The target is the putative Se/S carrier protein-like domain-containing protein from Anaerococcus.

Target sequence: MKLVAGFDTTNDALLMENFCKNKKINGELIPVPEEFGAGCGLAFRFDDENFEKIKKILNDENISYKILKILDI

Starting minibinder sequence: STPAEREAVRAILLGYLIKLDDAIDRLVKSGEDPQLIADIVPVINELGTIGVYDPTEARRQRFKAELRANYPGVYDVLFNN

The two are predicted to dock like this:
């Protein structure tokens, strides 16, 4: 099970990737999963299993995303 | 292809995605051409897949040829605008 972020725009997905690299949060861009429906063609998969820690970091830093889901990927 | 070549092609493909995001925004705001908006959606999904899994010049050229054939309006947004 992995935490996955979806985005309204490609720029938001790229900002997430850069943020995670700078904060040393493990993860990578993936093609948007079917579960997310309409949106940009990219999503970000977090490889850290501490989902609540990740959510808090994103909220505290005001990192833009449309949706967060836990997916088996 | 080399890792540097793949990264360069990835940047180009992500640039296409950014252009298509901008095109959707303009078309939604203008209220014009809902068919073009509908055609852009599958292209965005394919570009995401190519950019992540196969960012090679050969794949980019195939994408360009297939786009021209199947979605000429979207092709024009990216290449003849």

All structures and outcomes described here are computed predictions and may not reflect real binding.

In the first trial, L17F+I44G, the binder is predicted to bind the target far less readily than the starting design. Before the change, Leu17 in the binder's first helix rests against target Thr10 and Leu42, and Ile44 in its second helix meets target Cys40. The variant has no reliable bound position. The aromatic ring may crowd the site, and glycine removes a side chain and may loosen the helix, but the two effects cannot be separated.

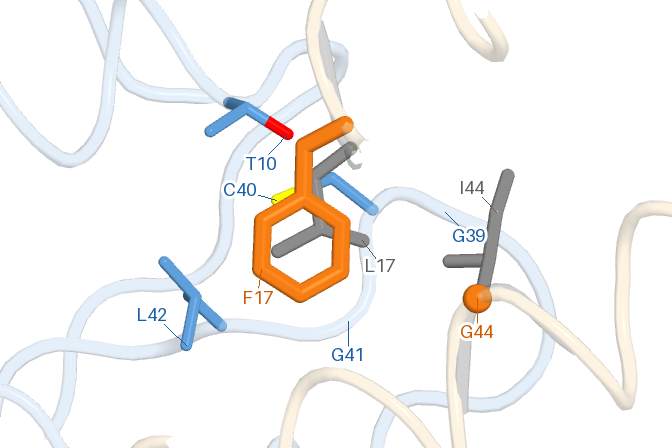
L17F+I44G overlaid on the earlier pose near target Thr10, Cys40 and Leu42, with old side chains in gray, new ones in orange and target residues in blue. Throughout, dashed lines are the polar contacts of just the one model drawn; the discussion ignores those that don't recur across predictions.

The next trial is L17N, again on the starting design. Predicted verdict: a large loss. Asparagine is close to leucine in size but offers a polar amide where the binder had hydrocarbon against target Thr10 and Leu42. No convincing complex emerges, which suggests that this spot needs nonpolar character as well as a suitable volume.

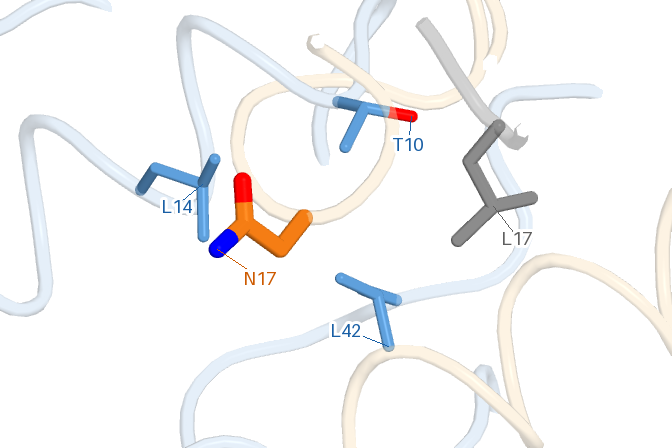
L17N overlaid on the earlier pose, with target Thr10, Leu14 and Leu42.

L17H appears to impair predicted binding severely. The binder can no longer be placed with confidence, so the histidine's contacts are unknown. Its flat, polar ring is probably a poor substitute for leucine against the methyl groups of target Thr10 and Leu42.

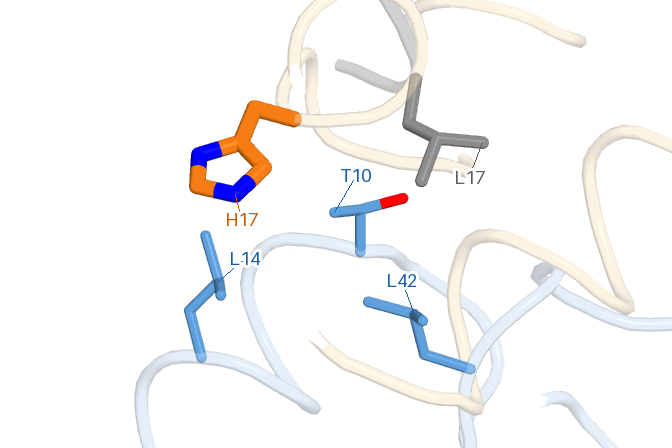
L17H superimposed on the earlier pose beside target Thr10, Leu14 and Leu42.

With D21Q, the binder is expected to engage the target much less readily. Binder Asp21, one helical turn from Leu17, hydrogen bonds to both the backbone and the side chain of target Thr10. With glutamine, the arrangement of the two proteins becomes uncertain. A short carboxylate is well suited to accepting hydrogen bonds near the start of a helix, and the longer, neutral amide may be unable to reproduce that geometry.

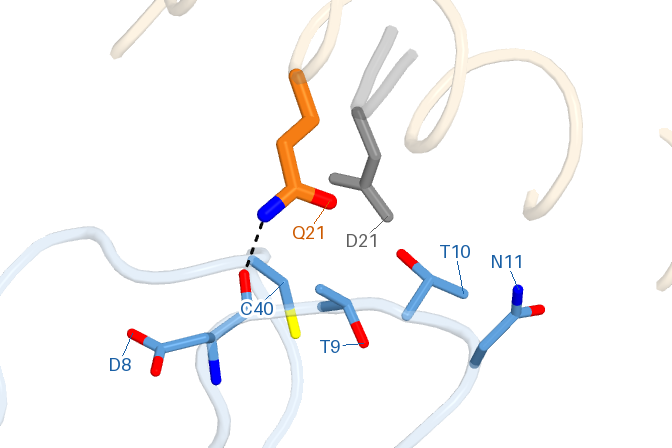
D21Q with target Asp8, Thr9, Thr10, Asn11 and Cys40.

For L17R, the computed verdict is a large loss. The binder leucine's packing against target Thr10 and Leu42 gives way to a poorly defined complex. Arginine has a hydrocarbon stem, but burying its charged tip on this largely nonpolar patch is likely to be costly.

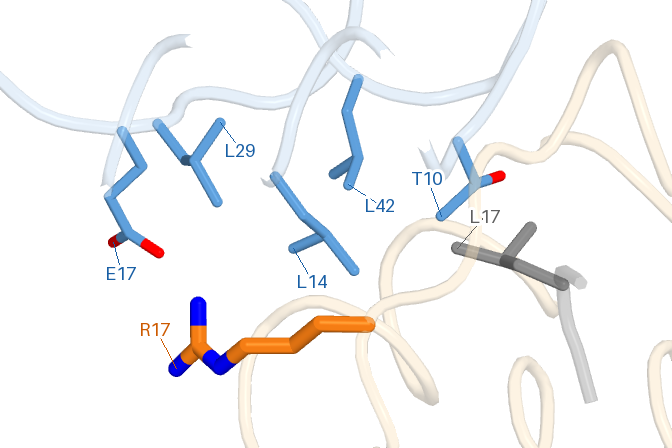
L17R overlaid on the earlier pose, with target Thr10, Leu14, Glu17, Leu29 and Leu42.

I18H+V52W appears to weaken modelled binding greatly, and the starting design remains the best design so far. Binder Ile18 ordinarily lies against target Thr10 and Asn11, while binder Val52 covers Ile30 and Pro31 on a target strand. The variant yields no trustworthy placement. Added polarity at position 18, added bulk at position 52, or both could be responsible.

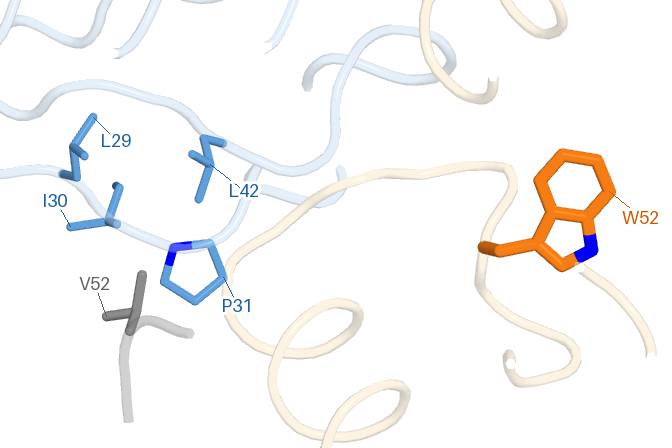
V52W superimposed on the earlier pose near target Leu29, Ile30, Pro31 and Leu42.

Carrying V41Q, the binder is predicted to bind far more readily. Val41, in the binder's second helix, has no consistent contact with the target. Gln41 reaches a target loop, where it packs against Ala38 and hydrogen bonds to the backbone of Gly39. Glycine leaves its backbone accessible, so a longer side chain ending in an amide plausibly suits this site. The gain comes even though binder Ile44 loses its contact with target Cys40, and this variant becomes the best design so far.

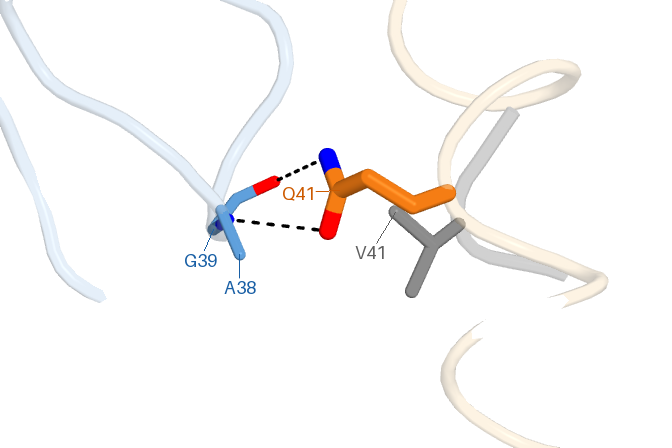
V41Q with target Ala38 and Gly39.

L17M+T49R is then tried on the V41Q design. Predicted verdict: a gain. Binder Met17 keeps the leucine's contacts with target Thr10 and Leu42 and adds target Gly41, perhaps because a flexible nonpolar chain can follow the surface more closely. Binder Arg49 lies against target Pro31, as the threonine did. Elsewhere, binder Leu14 picks up contact with target Leu14, and binder Ile44 again meets target Cys40. Neither mutation can be credited alone, and both are carried forward.

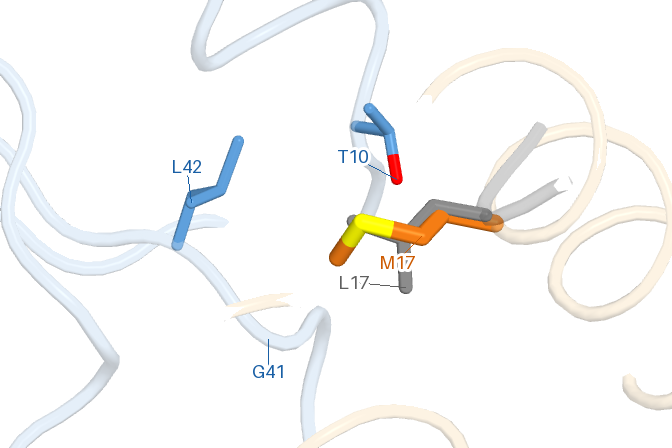
L17M with target Thr10, Gly41 and Leu42.

D21V+I44H appears to impair predicted binding sharply relative to the best design so far. In that design, binder Asp21 touches target Thr9 as well as hydrogen bonding to Thr10, and binder Ile44 sits against target Cys40. The variant has no dependable binding geometry. Valine cannot form the aspartate's side-chain hydrogen bonds, which is a plausible cause, although the polar ring at position 44 may contribute.

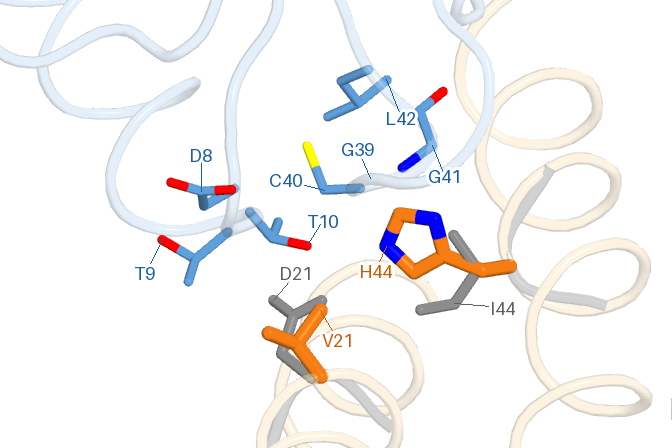
D21V+I44H overlaid on the earlier pose, with target residues including Thr9, Thr10 and Cys40.

With I24K, the binder is expected to bind about as before. Ile24, in the binder's first helix, makes no lasting contact, and the lysine only grazes target Gly39. The position seems to lie at the rim of the interface, where a charged group can stay in water at little cost or benefit. The mutation is not retained.

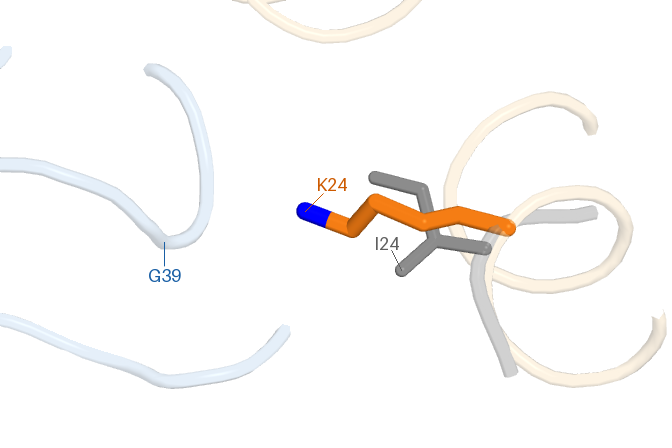
I24K with target Gly39.

For R49P, the modelled verdict is a large loss. Binder Arg49 rests on target Pro31, whereas the proline variant cannot be positioned reliably. Proline lacks the backbone amide hydrogen used in helical hydrogen bonding. It may therefore distort the binder's second helix and disturb nearby Val52 and Tyr53, which address the same target strand.

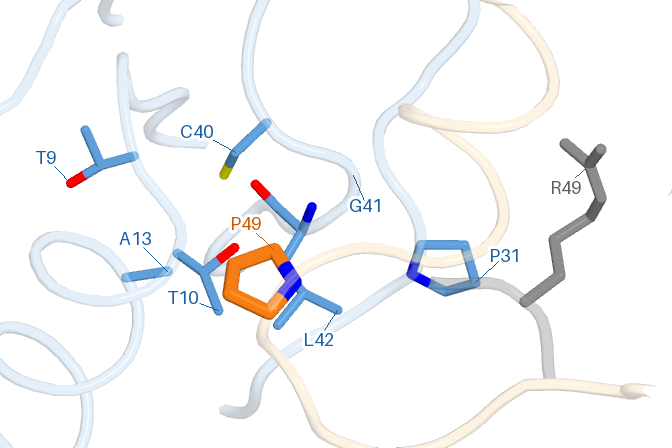
R49P superimposed on the earlier pose, with target residues including Thr10, Pro31, Cys40 and Leu42.

R10K+Q41L appears to reduce computed binding greatly. In the best design so far, binder Arg10 forms a salt bridge with target Glu17, and binder Gln41 engages target Ala38 and Gly39. No clear bound arrangement is found for the variant. Lysine keeps the positive charge with a shorter reach, while leucine has no side-chain group able to bond to the Gly39 backbone. The lost amide would fit the V41Q result, but this trial does not isolate it.

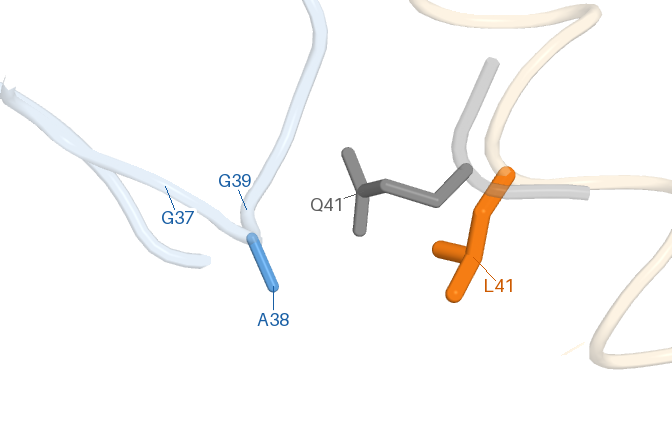
Q41L with target Gly37, Ala38 and Gly39.

Given I44Y+N45W, the binder is predicted to bind much less readily. Binder Tyr44 keeps the isoleucine's contact with target Cys40 and extends to Gly39. Binder Asn45 only skims target Val32 and Gly41, and Trp45 makes similarly faint contact with target Val32, Glu34 and Gly37. These contacts do not explain the size of the loss, though adjacent aromatic rings may be hard to accommodate beside the target loop.

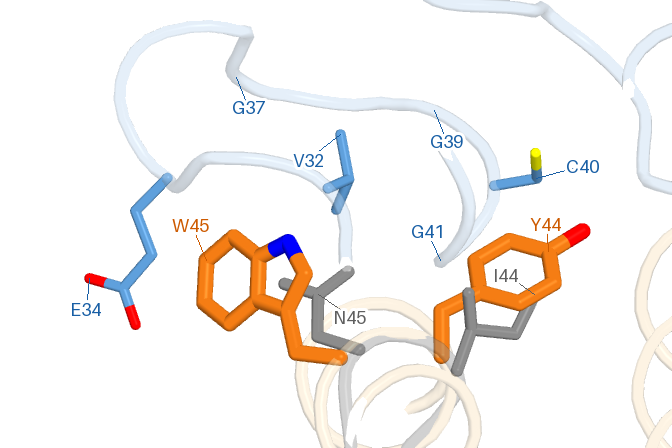
I44Y+N45W with target Val32, Glu34, Gly37, Gly39, Cys40 and Gly41.

The next trial is G51V. Predicted verdict: a gain. Binder Gly51 has no persistent target contact, and the valine just brushes target Leu42, which seems too little to account for the result. Replacing a flexible glycine may instead steady the binder's second helix next to Val52 and Tyr53, or fill a small gap. G51V joins V41Q, L17M and T49R in the best design so far.

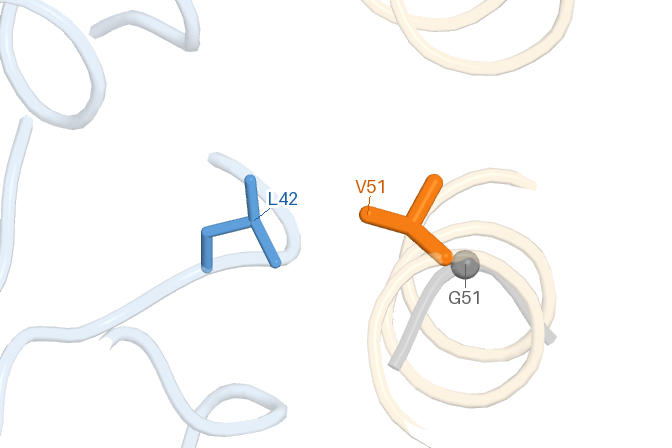
G51V with target Leu42.

R10Q+D21A appears to impair predicted binding, and the binder adopts a different pose. The salt bridge from binder Arg10 to target Glu17 disappears, and Gln10 finds no regular partner. Binder Ala21 lacks the carboxylate that Asp21 presents to target Thr10, but in the new pose it bonds to Thr10 through the backbone and lies against target Thr10 and Leu42. This rearrangement may offer partial compensation, and the loss cannot be assigned to either mutation alone.

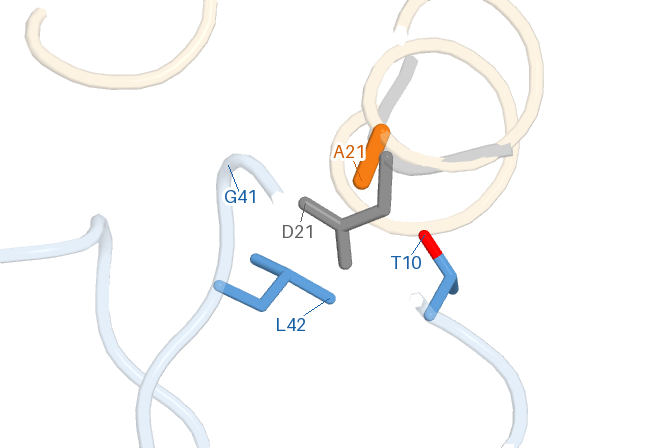
D21A with target Thr10, Gly41 and Leu42, the earlier binder overlaid on the new pose.

With R10H+M17H, the binder is expected to bind far less readily. Binder His10 does not maintain the arginine's salt bridge to target Glu17. Binder His17 still contacts target Thr10 and Leu42 and adds a hydrogen bond to the backbone of target Cys40, but lacks the methionine's contact with target Gly41. Binder Ile18 also loses touch with target Asn11. The new bond apparently cannot offset these changes, in keeping with the earlier L17H result, although both mutations may contribute.

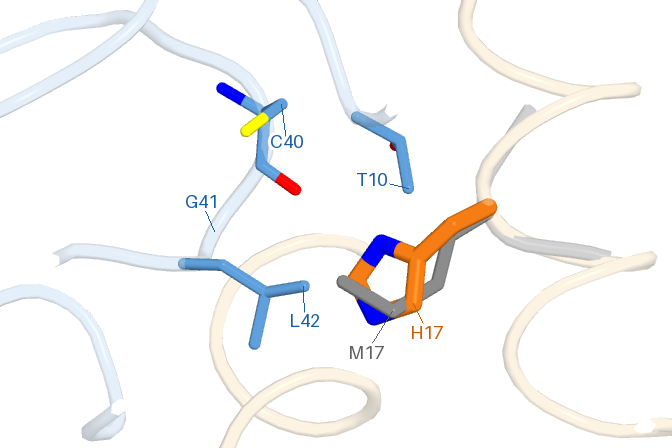
M17H with target Thr10, Cys40, Gly41 and Leu42.

The best design overall carries L17M+V41Q+T49R+G51V. It is predicted to bind far better than the starting design, and its interface is modelled with confidence.

Final sequence: STPAEREAVRAILLGYMIKLDDAIDRLVKSGEDPQLIADIQPVINELGRIVVYDPTEARRQRFKAELRANYPGVYDVLFNN

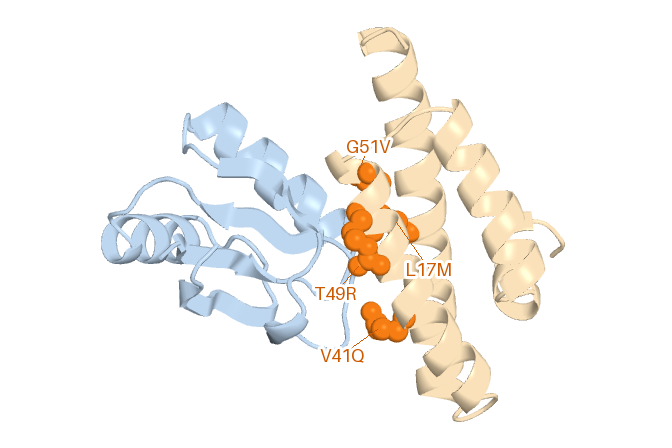
The whole final complex, with the target in pale blue, the binder in pale orange and the side chains changed by L17M+V41Q+T49R+G51V as orange spheres.

The predictions favor a binder that covers target Thr10 and Leu42 with nonpolar side chains and places specific polar contacts around them. On the binder's first helix, position 17 calls for a nonaromatic, hydrophobic residue such as methionine or leucine. Beside it, binder Leu14 meets target Leu14, and binder Ile18 meets target Thr10 and Asn11. Aspartate is preferred at binder position 21 for its hydrogen bonds to target Thr10. Arginine at position 10 pairs with target Glu17, although its replacements are only tested alongside other mutations.

On the binder's second helix, the predictions favor glutamine at position 41 to reach the backbone of target Gly39, and valine over glycine at position 51. Binder Arg49, Val52 and Tyr53 gather around target Pro31, with Val52 also covering target Ile30. The changes to avoid most clearly are polar or charged residues at binder position 17, glutamine at 21 and proline at 49. On the less direct evidence of paired mutations, the predictions also disfavor giving up Arg10 or Gln41 and introducing aromatic rings at binder positions 17, 18, 44, 45 or 52.